# Designing a minibinder against bacterial thioredoxin

The target is bacterial thioredoxin: MSTVNVTDSSLEQVIQNNKLVLLDFWAPWCGPCRIIGPILEQLADELGSEVLVAKLNVDDNQLSAAKYRIQGIPTLKLFHNGKEVETFVGVQPLQTLKSAIKQYV

The starting binder is: SYTEEELRELQELGMVEFRFKRRLRQAKQNDEEDTSELEEIIRELQRLFRRFMRKRYHLFAEFAGDFIKSAKRLLKDYRRDYRNGKYAGLR

This is the structural model for those sequences.
């Protein structure tokens, strides 16, 4: 599986229609976001049947960035059954993300 | 792999970059005349990231920490000036 891009208009539907969503708030100008990107692609490859890995560009989707009170990027949020259950600020090792996801599968 | 300190510095860099970008967007929306200081700080933050990726040495953390502290202080001043009406009359 690969990562999925979401927008202000699609995010709520994606969160509600999937049991487990890991959402990456990012932007092209963000240096550290370039480190987390490959990690998220690997996560999608390994666990994509268990979690939907989604990305939201905060430059183009200001309403969602405000709604979720994003104060720095990258920020990752885990949604389980439509509810926000975890927040990860900054670059995260792959195993940290895998361990968190497996708690909800 | 990155050490815990390197991850913390990257997190701080991402946070400060985001806040300056948001402040710059606000400044442009308010039609403020001079955004050059905000733009220069954003360029310096991007340069720090490139140095981190290129050479990853322990002095980066000390140097970046001082610059990031200064950038945070400047952001605090911008937020205070905005709250105190320095930009009043712009909407």
């Amino acid at each position: 599986m690969s990562t999925v891009n979401v927008t202000d208009s699609s995010l709520e539907q994606v969160i509600q229609n999937n049991k487990l969503v890991l959402l990456d708030f990012w932007a092209p100008w963000c240096g550290p976001c370039r480190i987390i990107g490959p990690i998220l692609e690997q996560l999608a490859d390994e666990l994509g049947s268990e979690v939907l890995v989604a990305k939201l560009n905060v430059d183009d989707n200001q309403l969602s960035a405000a709604k979720y009170r994003i104060q720095g990027i990258p920020t990752l949020k885990l949604f389980h059954n439509g509810k926000e259950v975890e927040t990860f600020v900054g670059v995260q090792p792959l195993q940290t993300l895998k361990s968190a996801i497996k708690q909800y599968v | 792999s990155y050490t815990e300190e390197e991850l913390r510095e990257l997190q701080e860099l991402g946070m400060v970059e985001f806040r300056f970008k948001r402040r710059l967007r606000q400044a442009k929306q308010n039609d403020e005349e001079d955004t050059s200081e905000l733009e220069e700080i954003i360029r310096e933050l991007q340069r720090l990231f490139r140095r981190f990726m290129r050479k990853r040495y322990h002095l980066f953390a000390e140097f970046a920490g001082d610059f990031i502290k200064s950038a945070k202080r400047l952001l605090k001043d911008y937020r205070r000036d905005y709250r105190n009406g320095k930009y009043a009359g712009l909407r």

Every structure here, and every gain, loss or tie, is computed rather than measured.

## The middle of helix 1

Should the double mutation F18Q and K21W be avoided?

Prediction: Yes, binding drops sharply. In the binder's first helix, Phe18 lies against the target's Trp29 and its loop from Ile70 to Ile73, whereas Gln18 reaches only Gln71 and Gly72. Binder Trp21 touches target Trp29 as the lysine does, but binder Arg25 loses its salt bridge to target Asp59. Losing the ring at 18 is a plausible cause, though the two mutations are not separated.

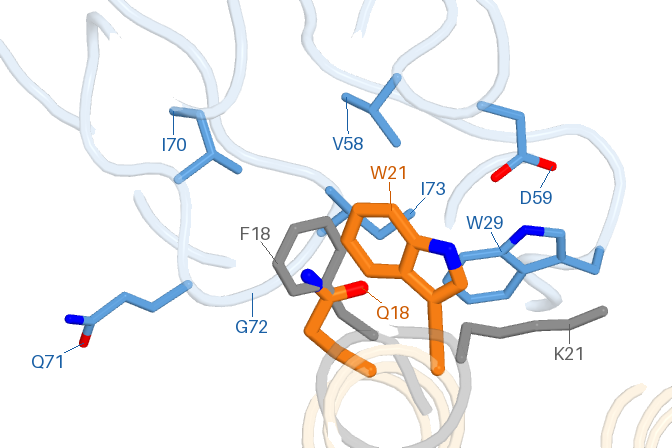
F18Q and K21W near target Trp29 and Ile70 to Ile73, with old side chains gray, new ones orange and target residues blue. Dashes in these pictures mark polar contacts in a single prediction; only those that persist from model to model count as bonds in the text.

Suppose you only have budget for mutants that improve binding. Does F18W with R25W qualify?

Prediction: It doesn't; binding falls steeply. The mutant cannot be placed reliably on the target. Tryptophan may be too bulky at 18, and at 25 it removes the charge that pairs with target Asp59.

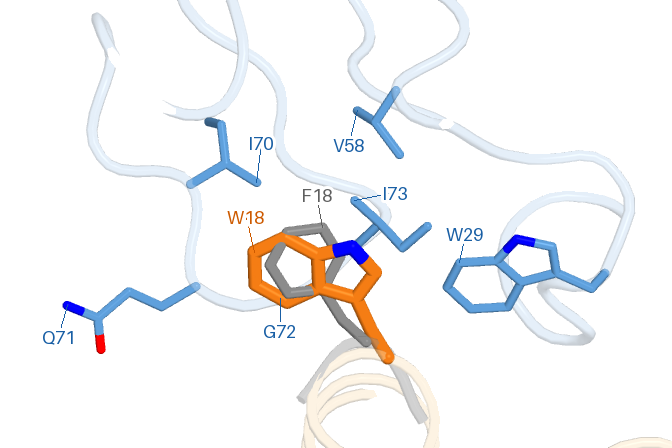
F18W, overlaid on the earlier design's pose, beside target Trp29 and Ile70 to Ile73.

Claim: the mutant with F18Y and L74E binds about as well as the starting design. True or false?

Prediction: False; it binds better and becomes the parent sequence, on which further mutations are made. Binder Tyr18 keeps the phenylalanine's contacts, adds target Val58 and hydrogen-bonds to the backbone of target Ile70. Binder position 74, in helix 3, has no lasting target contact before or after. The added hydroxyl is therefore an attractive explanation, but L74E could contribute indirectly.

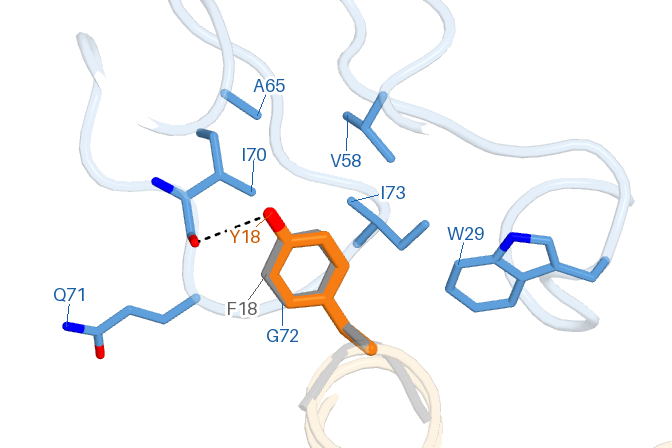
F18Y among target Trp29, Val58 and Ile70 to Ile73.

Should Q11K with K21H be avoided?

Prediction: No, the pair boosts binding, and both mutations join the parent sequence. Binder Lys11 rests against target Val89 and Gly90, as the glutamine does, and binder His21 stays on target Trp29. A flat histidine ring may suit that tryptophan, but the unchanged contacts do not account for the gain.

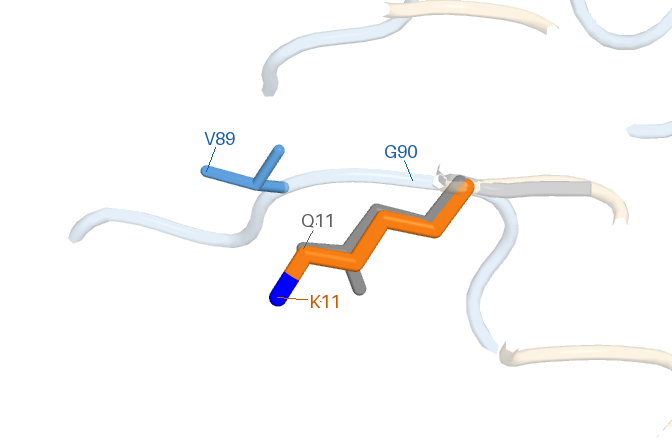
Q11K beside target Val89 and Gly90.

With a budget only for improvements, does M15Y with Y18I qualify?

Prediction: It doesn't; binding is far weaker, and no dependable bound arrangement emerges. In the parent sequence, Met15 touches target Gly72, in the loop that binder Tyr18 also contacts. A short, branched isoleucine offers neither the tyrosine's ring nor its hydrogen bond, which may explain the loss.

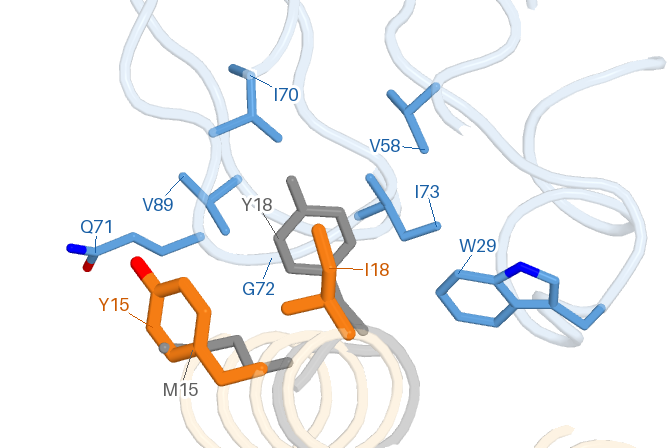
Y18I and M15Y with target Trp29, Ile70 to Ile73 and Val89.

## Around the target's Trp29 and Gln71

Claim: the E17Q mutant and the parent sequence bind about equally. True or false?

Prediction: True, about equally, and the mutation is not kept. Like the glutamate, binder Gln17 leans on target Trp29 and hydrogen-bonds to the backbone of target Gly31. It adds a bond to the Trp29 backbone without evident benefit. The negative charge appears dispensable.

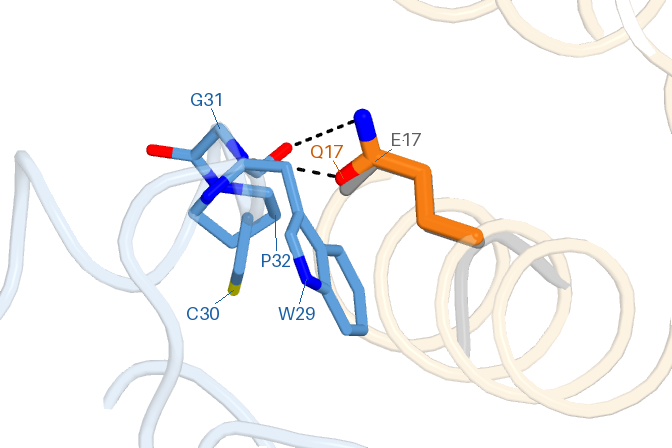
E17Q beside target Trp29, Cys30, Gly31 and Pro32.

Should M15Y with H21W be avoided?

Prediction: Not necessarily; the pair is neutral, so the parent sequence stands. Binder position 15 trades target Gly72 for Gln71, and binder Trp21 keeps a ring against target Trp29. At the binder's tail, Leu90 gains contact with target Thr87 and Val89, and binder Arg91 forms a salt bridge with target Glu86. Extra contacts evidently need not improve a design.

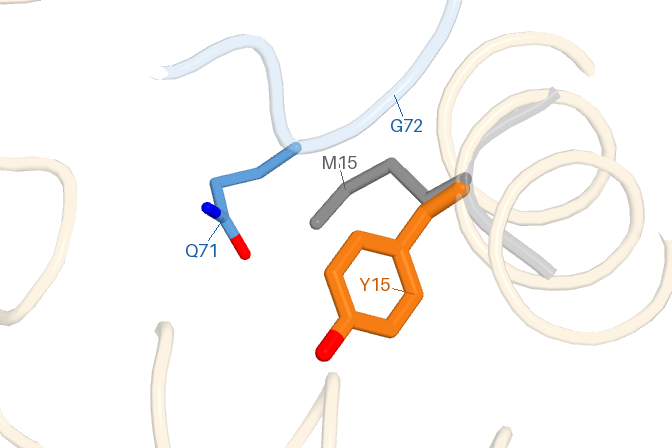
M15Y beside target Gln71 and Gly72.

Only stronger binders fit the budget. Does Y18R qualify?

Prediction: It doesn't; binding drops heavily, and the binder's placement becomes uncertain. A flexible, charged arginine probably fits poorly where the tyrosine meets the target's nonpolar Trp29, Ile70 and Ile73.

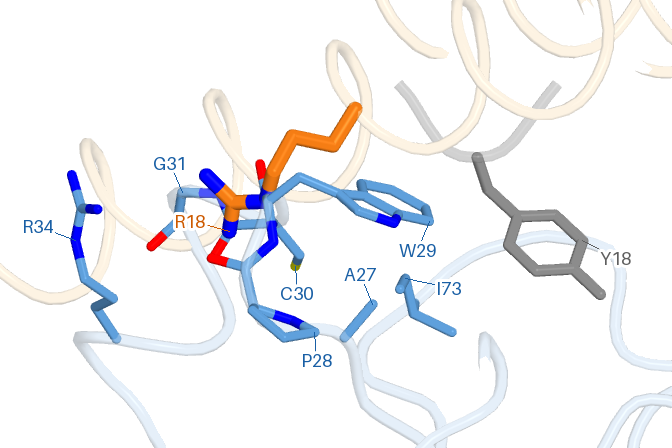
Y18R, overlaid on the earlier design's pose, with target Trp29, Arg34 and Ile73.

Claim: E17Y with F49Y leaves binding about the same. True or false?

Prediction: False; the mutant binds far worse. Binder Tyr17 spreads over target Trp29, Cys30 and Pro32 but gives up the hydrogen bond to Gly31. In binder helix 2, Phe49 covers target Gly31, Pro32 and Ile35, whereas the more polar Tyr49 makes no lasting contact. Binder Met53 also leaves target Ile35, while binder Phe63 meets target Gly31 and Pro32. Either mutation could be responsible.

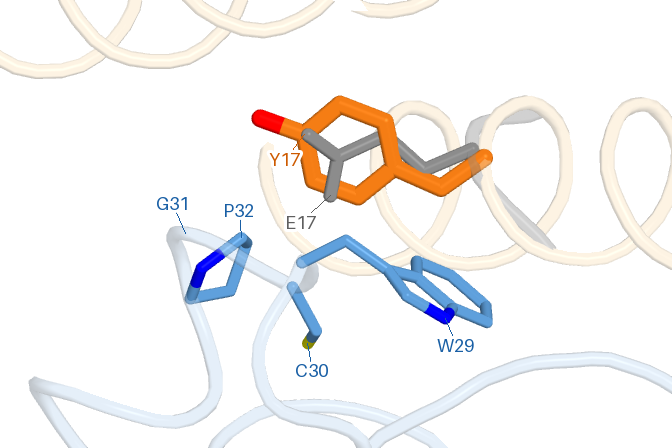
E17Y beside target Trp29, Cys30, Gly31 and Pro32.

Should Y18E be avoided?

Prediction: Yes, binding falls a long way. No trustworthy complex is found. Glutamate removes the broad ring from binder position 18 and would put a charge against largely nonpolar surface, where shedding water is likely to be costly.

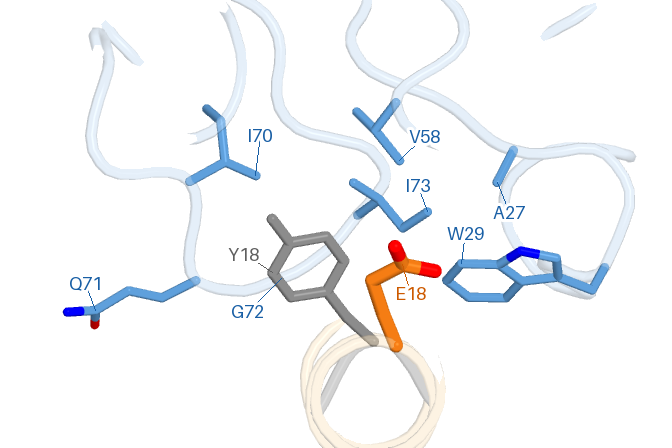
Y18E, overlaid on the earlier design's pose, near target Trp29, Val58 and Ile70 to Ile73.

If you can only afford gains in binding, does E17M with Y18M qualify?

Prediction: It doesn't; binding is much weaker. Both methionines lie against the same target residues as their predecessors, but the hydrogen bonds from these positions to the backbone of target Gly31 and Ile70 vanish. Binder Arg22 picks up a bond to target Ile70 without rescuing the mutant. Merely touching the same residues seems insufficient.

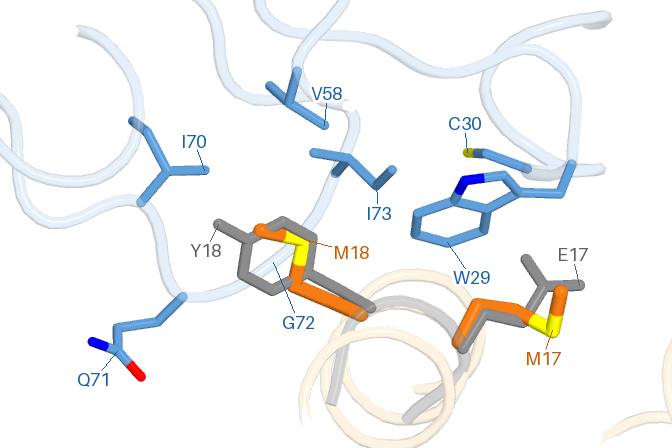
Y18M and E17M near target Trp29, Cys30 and Ile70 to Ile73.

Claim: the mutant with Y2W and G14L binds about as well as the parent sequence. True or false?

Prediction: False; it binds far worse, with no reliable placement. In the parent sequence, Tyr2 in the opening loop touches target Ile35, while Gly14 in helix 1 just grazes target Pro32, Gly72 and Ile73. Glycine may let the helix approach where leucine would collide, although the larger binder Trp2 could also hurt.

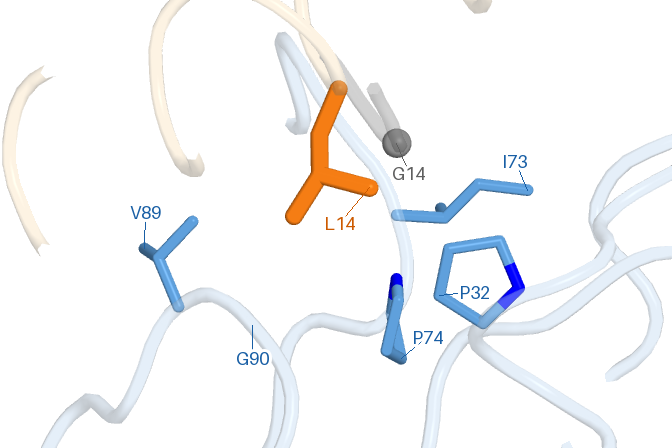
G14L among target Pro32, Ile73 and Pro74.

Should H21I be avoided?

Prediction: Yes, binding drops sharply. Binder Ile21 still touches target Trp29, but binder Glu17, a helical turn away, loses its hydrogen bond to target Gly31. Together with the neutral mutant containing H21W, this suggests that a flat ring suits the spot better than a branched aliphatic group.

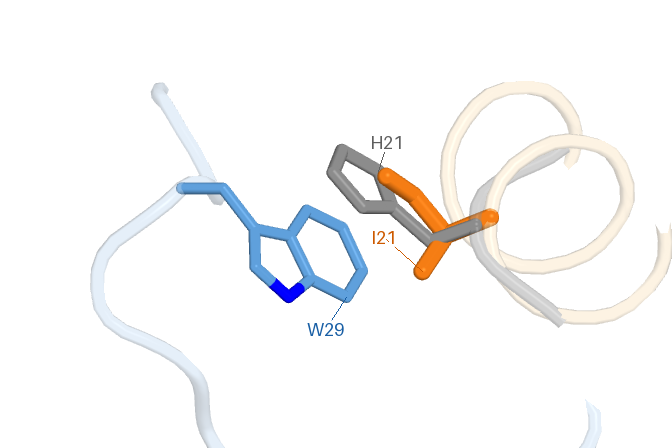
H21I beside target Trp29.

## The binder's helices and the target's Gly31 to Ile35

The budget covers only improved binders. Does E62K qualify?

Prediction: It qualifies; binding rises greatly, and E62K joins the parent sequence. Binder position 62, in helix 3, makes no lasting target contact with either charge, so the effect appears indirect. Binder Phe63 gains target Gly31 and Arg34, binder Phe49 leaves target Gly31, Pro32 and Ile35, and binder Arg25 hydrogen-bonds to target Gln62. Reversing the charge may change how the helices settle. Yet Phe63 gains the same contacts in the F18Q and K21W mutant, so those alone do not guarantee improvement.

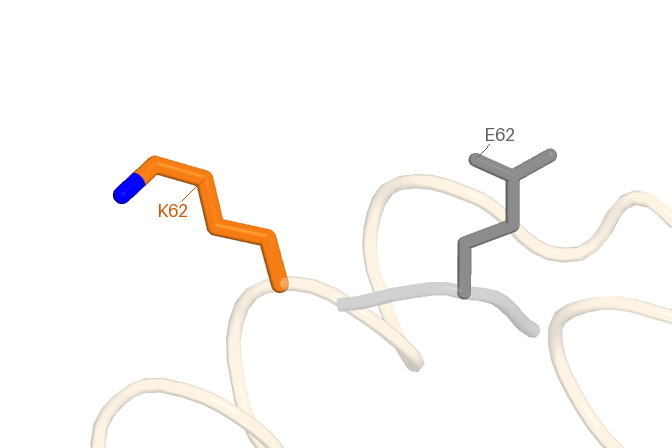
E62K, with the old binder overlaid on the new pose and no target residue near enough to draw.

Claim: H21M with I41A makes little difference to binding. True or false?

Prediction: False; the mutant binds far worse. Binder Met21 remains on target Trp29, and position 41 in binder helix 2 has no lasting target contact either way. However, the contact changes seen with E62K reverse: binder Phe49 returns in place of Phe63, and binder Arg25 loses its bond to target Gln62. The missing ring or looser packing within the binder could be the cause.

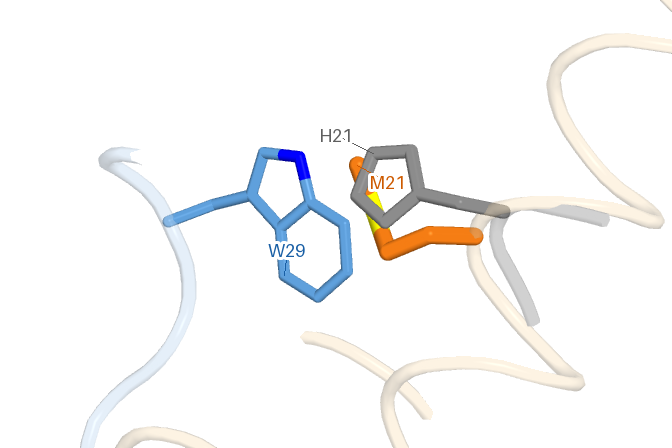
H21M beside target Trp29.

Should G14S with Y18F be avoided?

Prediction: Yes, binding falls steeply. Binder Ser14 gains hydrogen bonding to the backbone of target Ile73, while binder Phe18 keeps the ring contacts but loses the bond to target Ile70. Binder Leu10, Lys11 and Arg25 lose, respectively, contact with target Pro32, contact with Gly90 and the bond to Gln62. Crowding at 14, the missing hydroxyl at 18, or both may unseat the helix.

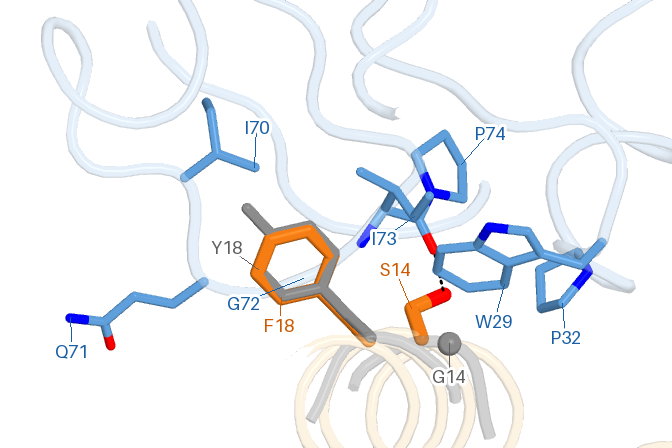
Y18F and G14S near target Trp29, Pro32 and Ile70 to Ile73.

On a budget reserved for better binding, does L10K qualify?

Prediction: It doesn't; binding is far weaker. Binder Leu10, in helix 1, nestles against target Pro32, Ile35 and Val91, whereas Lys10 holds no steady contact. Binder Tyr2, Leu7 and Lys11 also lose target Ile35, Val91 and Gly90, respectively. This hydrophobic patch probably cannot accommodate the charge.

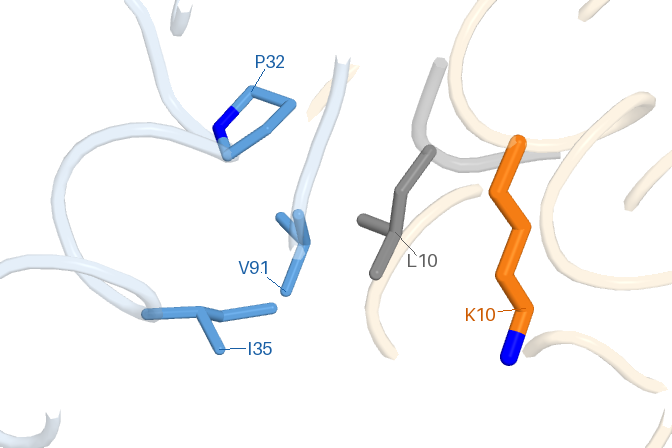
L10K beside target Pro32, Ile35 and Val91.

## The whole interface

The best design carries Q11K, F18Y, K21H, E62K and L74E, and is predicted to bind far better than the start: SYTEEELRELKELGMVEYRFHRRLRQAKQNDEEDTSELEEIIRELQRLFRRFMRKRYHLFAKFAGDFIKSAKRELKDYRRDYRNGKYAGLR

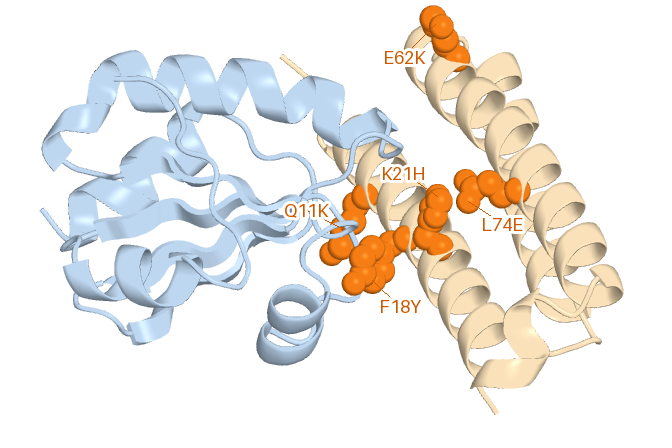
The final complex, with the target pale blue, the binder pale orange and side chains that differ from the start as orange spheres.

The predictions favor an interface carried by binder helix 1. Tyrosine is preferred at 18, where it lies between target Trp29 and the Ile70 to Ile73 loop and hydrogen-bonds to the backbone. Every mutant that replaces it fares far worse, although only arginine and glutamate are tested alone. Around target Trp29, the predictions favor a ring at binder position 21 and a hydrogen-bonding glutamate or glutamine at 17, while binder Arg25 pairs with target Asp59 and Gln62.

They also favor a nonpolar leucine at binder position 10 against target Pro32, Ile35 and Val91, flanked by binder Tyr2, Leu7 and Leu13, and probably glycine at 14. In binder helix 3 they favor Lys62, with Phe63 on target Gly31, Arg34 and Ile35, and binder Phe67 on target Trp29. They argue against charge at binder positions 10 and 18, isoleucine at 21 and, less certainly, added bulk at 14.